# Designing a minibinder for phosphopantetheine adenylyltransferase

A phenylalanine on one of the target's helices is the landmark of this binding site, which also takes in neighbouring strands, loops and several charged side chains. The target is phosphopantetheine adenylyltransferase, an enzyme of coenzyme A biosynthesis, from unclassified Gammaproteobacteria. All structures and outcomes here are computed predictions, untested by experiment.

The target sequence: MKEKAMYPGSFDPFTKGHEDIVRRISNFFSEVIISVVDKPNKKILFSTKERVEMIESIFDDLPKIKVISYKGLTASFAKNNNISVMIRGIRSISDYEYEYDLAALNKQIAPNIETIFLSTSEKYKSISSSHVKELALLDGDVSKFLHPTVASKLVEKLGQINEN

The starting minibinder, 83 residues long: DEEEDEQRVQDLVDIVLAFVRIVQRRGGQGTEELIAQIKYIVELAVKIAENSNSKFIKRLVRLLLRFLRRNGFDFGIHLHHHH

Predicted starting complex, target first:
């Protein structure tokens, strides 16, 4: 049986860089779970429900892509869902150092999980959710960094904040 | 293009290495399909390397094949050298 992968993150919002990683690996797994972390005390622009729904709309064409929110330890979620591979995206050397340390901790909690670190493609290497939100706050064009549905939701969300 | 092919081959190698570690940890139970998947991915990587002028891609695939043979994953796959 083909292995199941997970791709965990906050995805606030999900970017074309995140989408690139998912589409690059999807053919090699029976299922890919895009795992939206639900951290109730963290400052997040989009609710967990909003983030899940936006991501689901991007992958309507790929039924093997599932989008699930979770609370608590990422490694516990992976173990409870029979995940054998965890995917992490890397944009920089500092990302790698952090992600390597986290993978070592996750391995202690769930020893049967292998972590793969994928480099963001050159096309999307400078993209982060934080940079995209900052660009949008300055009335910059986000269309090259975000799926059209996500871009529209970001502008709408920021417009609501300004009205309040 | 060459950058895109390099990215693809690096991804394929990383996936193969993770799958090899899973097979080794499980000791053969429930791994026959995973071993077949490893072979498929290796064949993709070799195909890219055979159609590429990139010395980096060809070297990376040769190292992958050597690693696989040393670790008991000898699929009889060879990188055909045309140059």
């Amino acid at each position: 049986m083909k292995e199941k992968a997970m791709y965990p993150g906050s995805f606030d919002p999900f970017t074309k860089g995140h989408e690139d990683i998912v589409r690059r690996i999807s053919n090699f797994f029976s299922e890919v779970i895009i795992s939206v972390v639900d951290k109730p005390n963290k400052k997040i622009l989009f609710s967990t429900k909003e983030r899940v729904e936006m991501i689901e709309s991007i992958f309507d064409d790929l039924p093997k892509i599932k989008v699930i929110s979770y609370k608590g330890l990422t490694a516990s979620f992976a173990k409870n869902n029979n995940i054998s591979v965890m995917i992490r995206g890397i944009r920089s050397i500092s990302d790698y150092e952090y992600e390597y340390d986290l993978a070592a901790l996750n391995k202690q909690i769930a020893p049967n999980i292998e972590t793969i670190f994928l480099s963001t493609s050159e096309k999307y290497k400078s993209i982060s959710s934080s940079h995209v939100k900052e660009l949008a706050l300055l009335d910059g064009d986000v269309s090259k960094f975000l799926h059209p549905t996500v871009a529209s939701k970001l502008v709408e969300k920021l417009g609501q904040i300004n009205e309040n | 293009d060459e950058e895109e092919d390099e990215q693809r081959v690096q991804d394929l190698v990383d996936i193969v290495l993770a799958f090899v570690r899973i097979v080794q940890r499980r000791g053969g139970q429930g791994t026959e399909e995973l071993i077949a998947q490893i072979k498929y991915i290796v064949e993709l990587a070799v195909k890219i390397a055979e159609n590429s002028n990139s010395k980096f891609i060809k070297r990376l695939v040769r190292l992958l094949l050597r690693f696989l043979r040393r670790n008991g994953f000898d699929f009889g796959i060879h990188l055909h050298h045309h140059h």

That phenylalanine is the target's F28, and the binder surrounds it with L12 and I15 from helix 1 and I41 and L44 from helix 2. Helix 1 also supplies salt bridges: its D11 pairs with the target's R24, its R21 and R25 with the target's E114, and its R26 with the target's E3.

Each trial makes a change to the template, meaning the best design so far, and is compared with it. A change is carried forward only if it ranks better.

## Helix 3 and the binder's tail

What happens when R70K exchanges one positive side chain for another in helix 3? The design ranks about the same. Neither the arginine nor the lysine keeps a steady contact with the target, so their different shapes probably matter little to the interface. The template keeps R70.

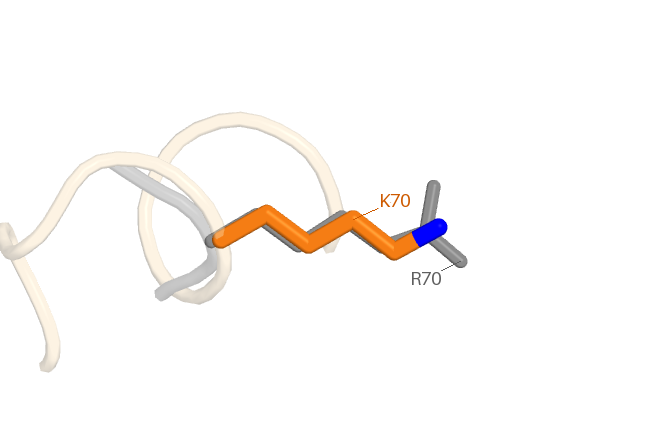
R70K is shown with the old side chain in gray and the new one in orange; target residues are blue in the close-ups, though none is near enough to appear here. Only one of the repeated predictions is pictured each time, with dashes for its possible hydrogen bonds; the text goes by what most predictions agree on, which may be fewer bonds.

Does H78K, in the loop at the binder's tail, make a difference? The ranking is essentially unchanged. Lysine carries a more dependable positive charge than histidine, but neither has a lasting partner on the target, and H78 stays.

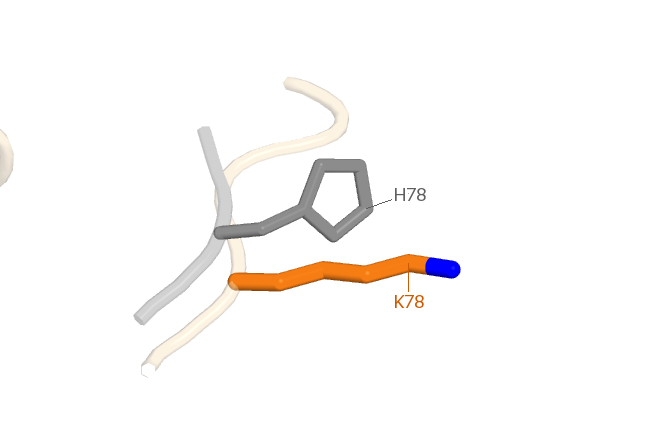
H78K is shown with no target residue close enough to draw.

## Helix 1 opposite the target's R24

How does the design fare with D11Y, an aromatic ring in place of an acid on helix 1? It ranks worse. The aspartate forms a salt bridge with the target's R24, whereas the tyrosine lies against the target's R24, I25, L118 and S119 and hydrogen-bonds to the backbone of S119. Elsewhere, the binder's E4 picks up a salt bridge with R24, while its Q7 loses touch with that arginine. The binder's R25 also gives up its hydrogen bond to the target's N112 backbone and its packing against E114.

The tyrosine touches more of the target, yet this apparently does not repay the loss of the original charge pair and the disturbance along the helix. The template keeps D11.

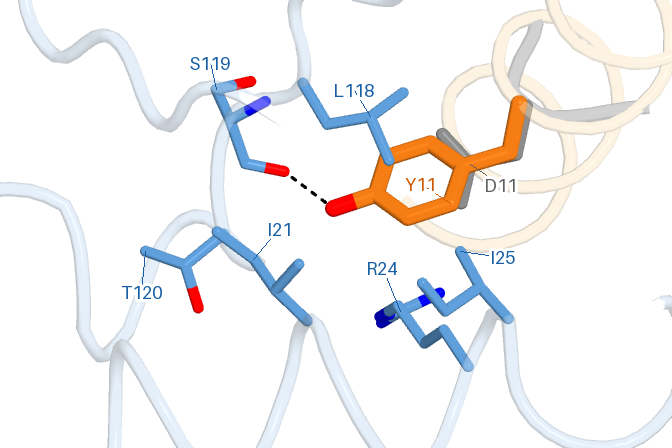
D11Y is shown among the target's I21, R24, I25, L118, S119 and T120.

What about Q7L, a turn earlier on the same helix? This is a predicted gain. The glutamine rests against the target's R24, and the leucine keeps that contact while also reaching the target's S121. Arginine has a hydrocarbon stem beneath its charged tip, so a plausible reading is that leucine fits well against it and leaves the tip free for the binder's D11. L7 becomes part of the template.

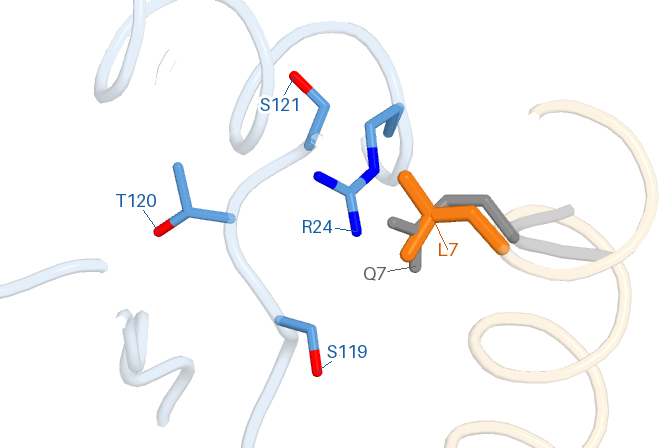
Q7L is shown beside the target's R24, S119, T120 and S121.

## Along helices 1 and 2

What does R25Y do at the far end of helix 1? It brings a predicted loss. The arginine forms a salt bridge with the target's E114, hydrogen-bonds to the backbone of the target's N112 and lies against both, although it also sits near the like charge of the target's K107. The tyrosine simply leans on the target's P111 and N112, and the binder's F19 loses contact with the target's V85. The arginine's polar interactions seem to be worth more than any relief from repulsion, and R25 stays.

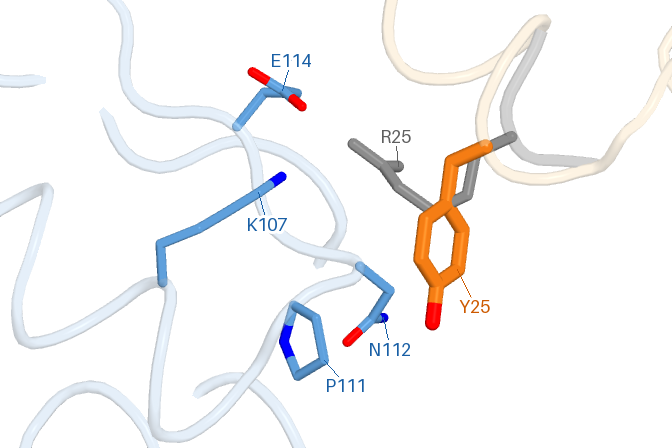
R25Y is shown with the target's K107, P111, N112 and E114.

Does trimming a helix 2 side chain with V46A matter? The design ranks level with the template. Neither valine nor alanine steadily touches the target here, which may be why the smaller size goes unnoticed. The change is not kept.

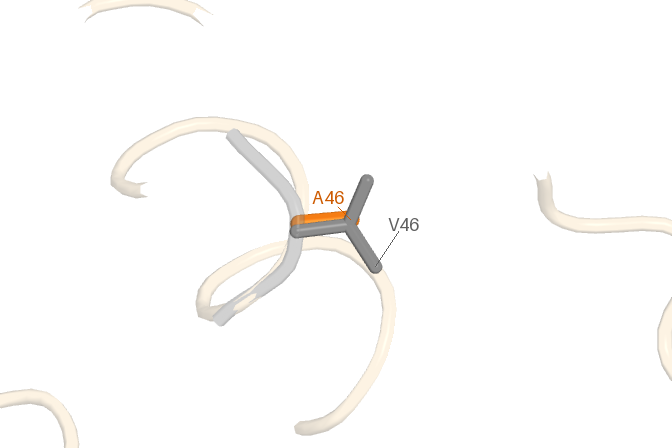
V46A is shown without target residues, as none lies close enough.

How does R26K, which keeps a positive charge at the end of helix 1, turn out? The lysine version ranks worse. The arginine makes a salt bridge with the target's E3, but the lysine finds no stable contact. Arginine is longer and ends in a broad group suited to pairing with a carboxylate, so reach and geometry probably matter here as well as charge. The template retains R26.

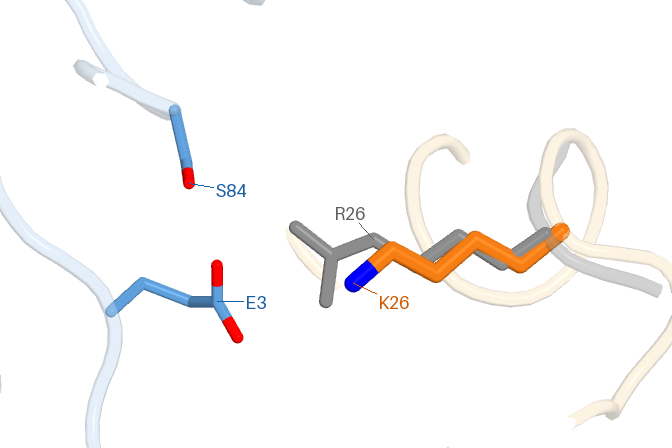
R26K is shown near the target's E3 and S84.

What follows from L12M, a more flexible hydrophobic residue in helix 1? There is no clear predicted gain or loss. Methionine sits against the target's F28 just as leucine does. The binder's I15 gains contact with the target's F29 and its A18 with the target's E114, while its L44 loses contact with F28. These shifts may roughly cancel, and L12 remains.

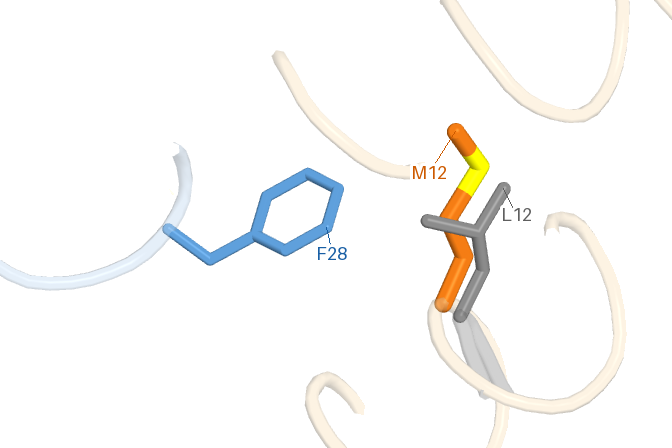
L12M is shown next to the target's F28.

And if E33D shortens an acidic side chain in helix 2? The ranking holds about steady. The glutamate touches the target's M1 and hydrogen-bonds to its backbone, while the aspartate maintains neither interaction. Chain ends are often mobile, which could explain why these contacts appear to count for little. The template keeps E33.

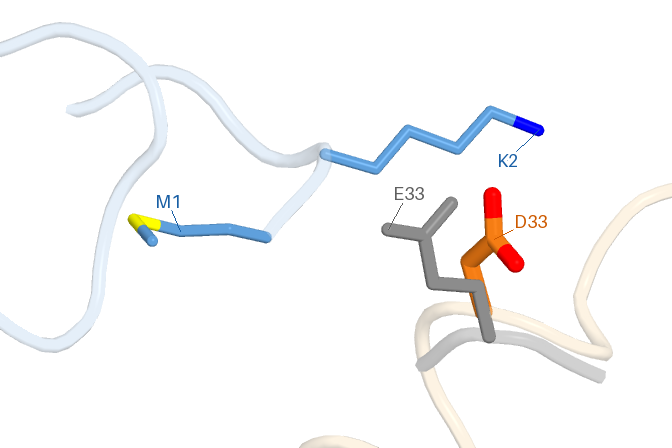
E33D is shown with the target's M1 and K2.

What comes of D14A, which removes a charge from the middle of helix 1? The design ranks better. The aspartate only grazes the target's I116, F117 and L118, and the alanine likewise just brushes I116 and L118. Elsewhere, the binder's L7 now meets the target's S119 and its R25 adds a hydrogen bond to the target's N112, while its A18 eases away from I116.

The faint contacts at position 14 do not explain the result on their own. One possibility is that a carboxylate is poorly suited to this hydrophobic neighbourhood; another is that alanine, which favors helices, steadies helix 1. A14 joins L7 in the template.

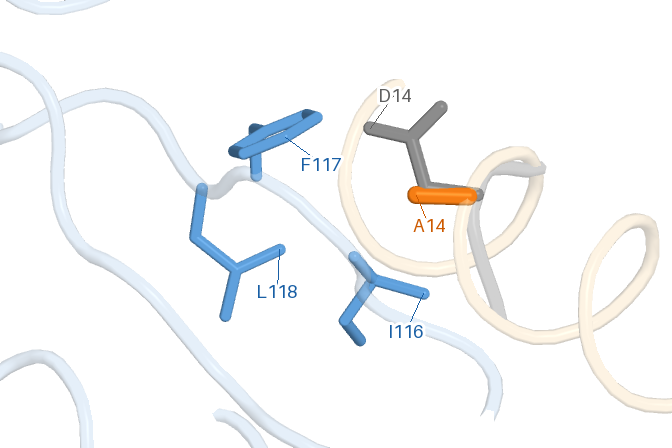
D14A is shown opposite the target's I116, F117 and L118.

## The helices and loops around the binding face

Does a larger ring in helix 3, through F67W, alter the prediction? The design ranks much as before. Neither phenylalanine nor tryptophan holds a contact with the target, so the added aromatic surface seems to offer the interface nothing. F67 stays.

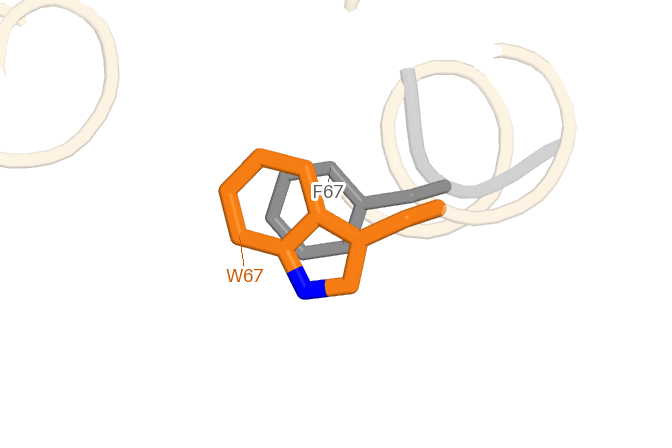
F67W is shown with no target residue within drawing distance.

How does V46A fare now that the template carries L7 and A14? Once again the result is neutral. Both side chains still lack a steady target contact, and the template keeps its valine.

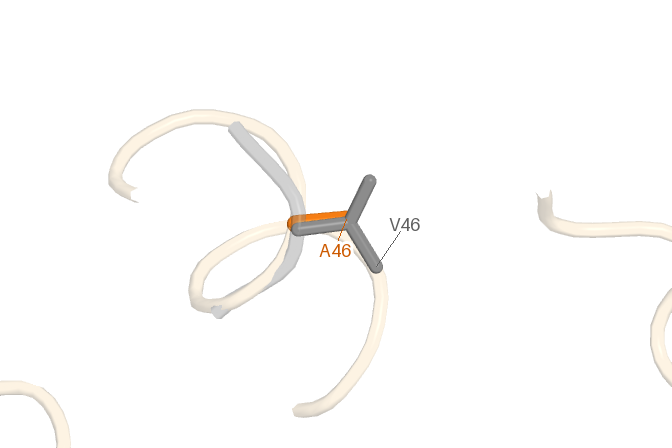
V46A is shown on this template, with no target residue near enough to include.

What is the effect of K47S, at the next position in helix 2? It leaves the ranking about where it is. The change removes a positive charge and most of a long side chain, but neither lysine nor serine engages the target consistently. K47 is retained.

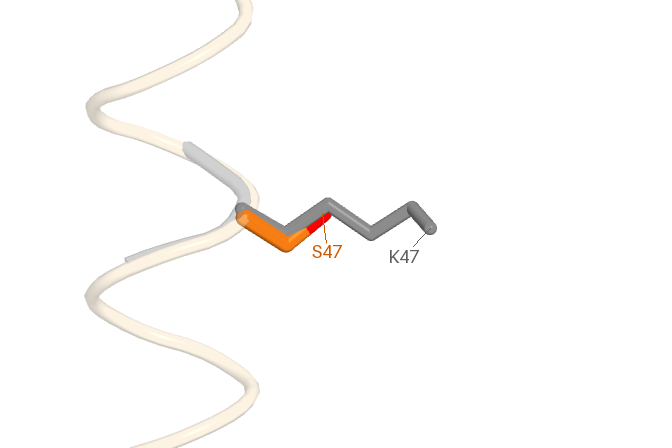
K47S is shown with no part of the target close enough to appear.

What if G28F puts a bulky ring into the binder's loop after helix 1? The two designs rank about equally. Like the glycine, the binder's new phenylalanine makes no lasting contact with the target, so it presumably has nothing there to bury itself against. The glycine stays.

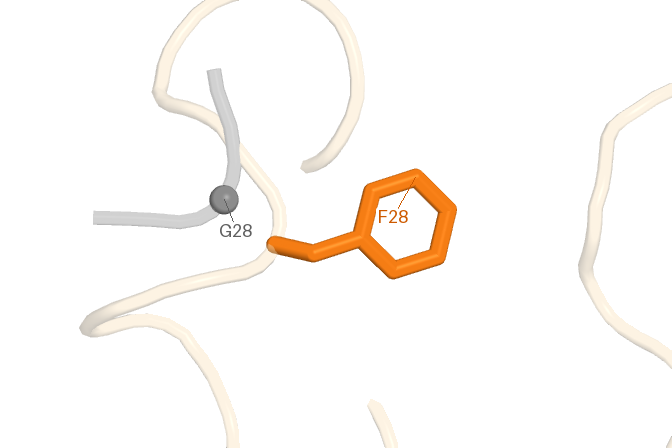
The binder's G28F is shown with no target residue in range.

How does the design respond to L17Y, on helix 1 itself? No appreciable gain or loss is predicted. Although this helix carries much of the interface, neither residue at position 17 has a steady target contact. The binder's R25 trades a hydrogen bond to the target's N112 for one to the backbone of the target's P111, seemingly an even exchange. L17 remains.

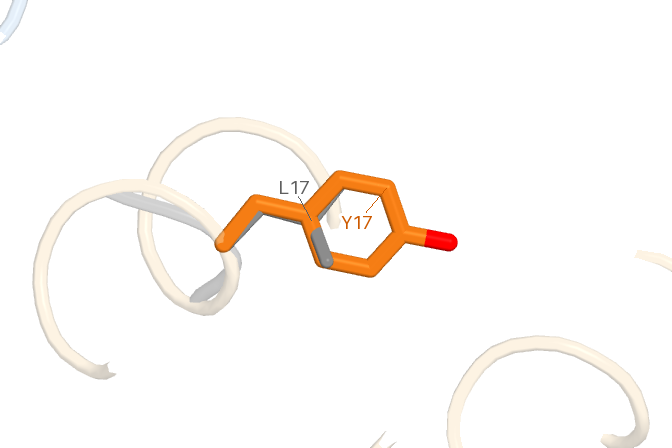
L17Y is shown without any target residue near enough to draw.

Does F75L, in the loop after helix 3, shift the ranking? It comes out about the same. Neither side chain settles against the target. The binder's Q37 loses a hydrogen bond to the backbone of the target's F28, apparently at little cost. The template keeps F75.

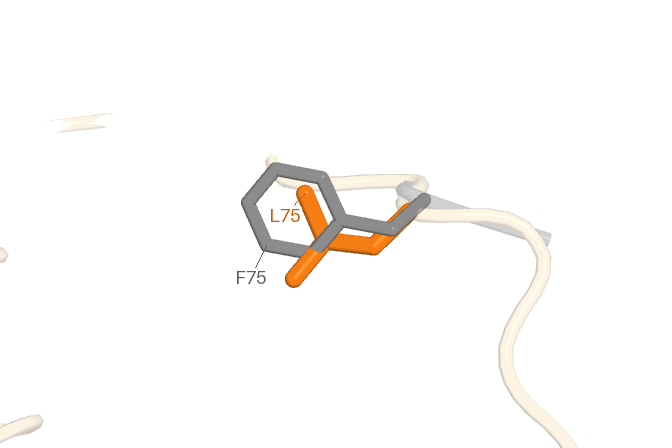
F75L is shown with the target too distant to be drawn.

## Opposite the target's F28 and I116

What happens when L44I moves the branch point of a side chain in helix 2? The design ranks on a par with the template. Leucine presses against the target's F28, whereas isoleucine only skims it. Meanwhile the binder's E3 comes up against the target's E122, bringing like charges together, and the binder's E33 stops resting on the target's M1. The other hydrophobic residues around F28 may be enough to make up for a looser fit here. L44 stays.

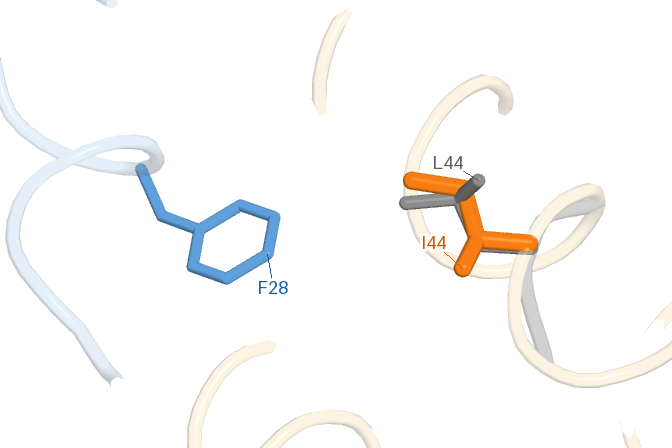
L44I is shown beside the target's F28.

And what does A18H do in the middle of helix 1? It brings a large predicted loss. The alanine makes only glancing contact with the target's E114 and I116. With histidine, the binder cannot be placed on the target with any confidence, so there are no new contacts to interpret. A reasonable guess is that the ring is too bulky for the space between the helix and the target's strand. The template keeps A18.

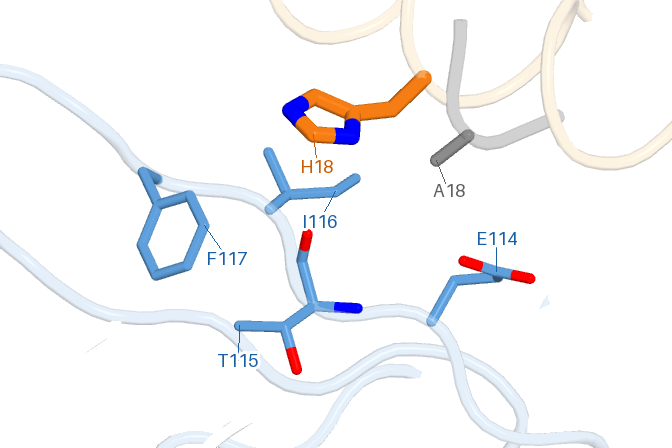
A18H is shown with the target's E114, T115, I116 and F117.

## The interface as a whole

The best design carries Q7L/D14A. It ranks far better than the starting design, and its interface is predicted with confidence.

Its sequence: DEEEDELRVQDLVAIVLAFVRIVQRRGGQGTEELIAQIKYIVELAVKIAENSNSKFIKRLVRLLLRFLRRNGFDFGIHLHHHH

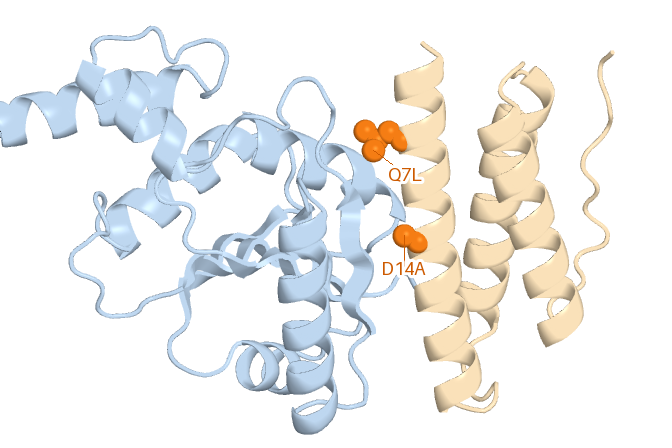
The final complex is shown with the target in pale blue, the binder in pale orange and the side chains changed by Q7L/D14A as orange spheres.

The predictions favor a binder with a hydrophobic centre, in which L12, I15, I41 and L44 gather around the target's F28 and F19 lies against the target's F29 and E3. This centre allows some variation, since methionine at 12 and isoleucine at 44 each rank about as well as leucine.

Around it, they favor well-matched charge pairs: aspartate at binder position 11 for the target's R24, arginine at 25 for the target's E114 and the nearby N112 backbone, and arginine at 26 for the target's E3. They also prefer leucine to glutamine at 7, beside the target's R24 and S121, and alanine at 14 and 18, where helix 1 passes the target's I116.

The changes tried at positions without steady target contact leave the ranking about the same. What the predictions advise against is replacing the salt-bridging residues at 11 or 25 with tyrosine, treating lysine as a substitute for arginine at 26, and putting a side chain as bulky as histidine at 18.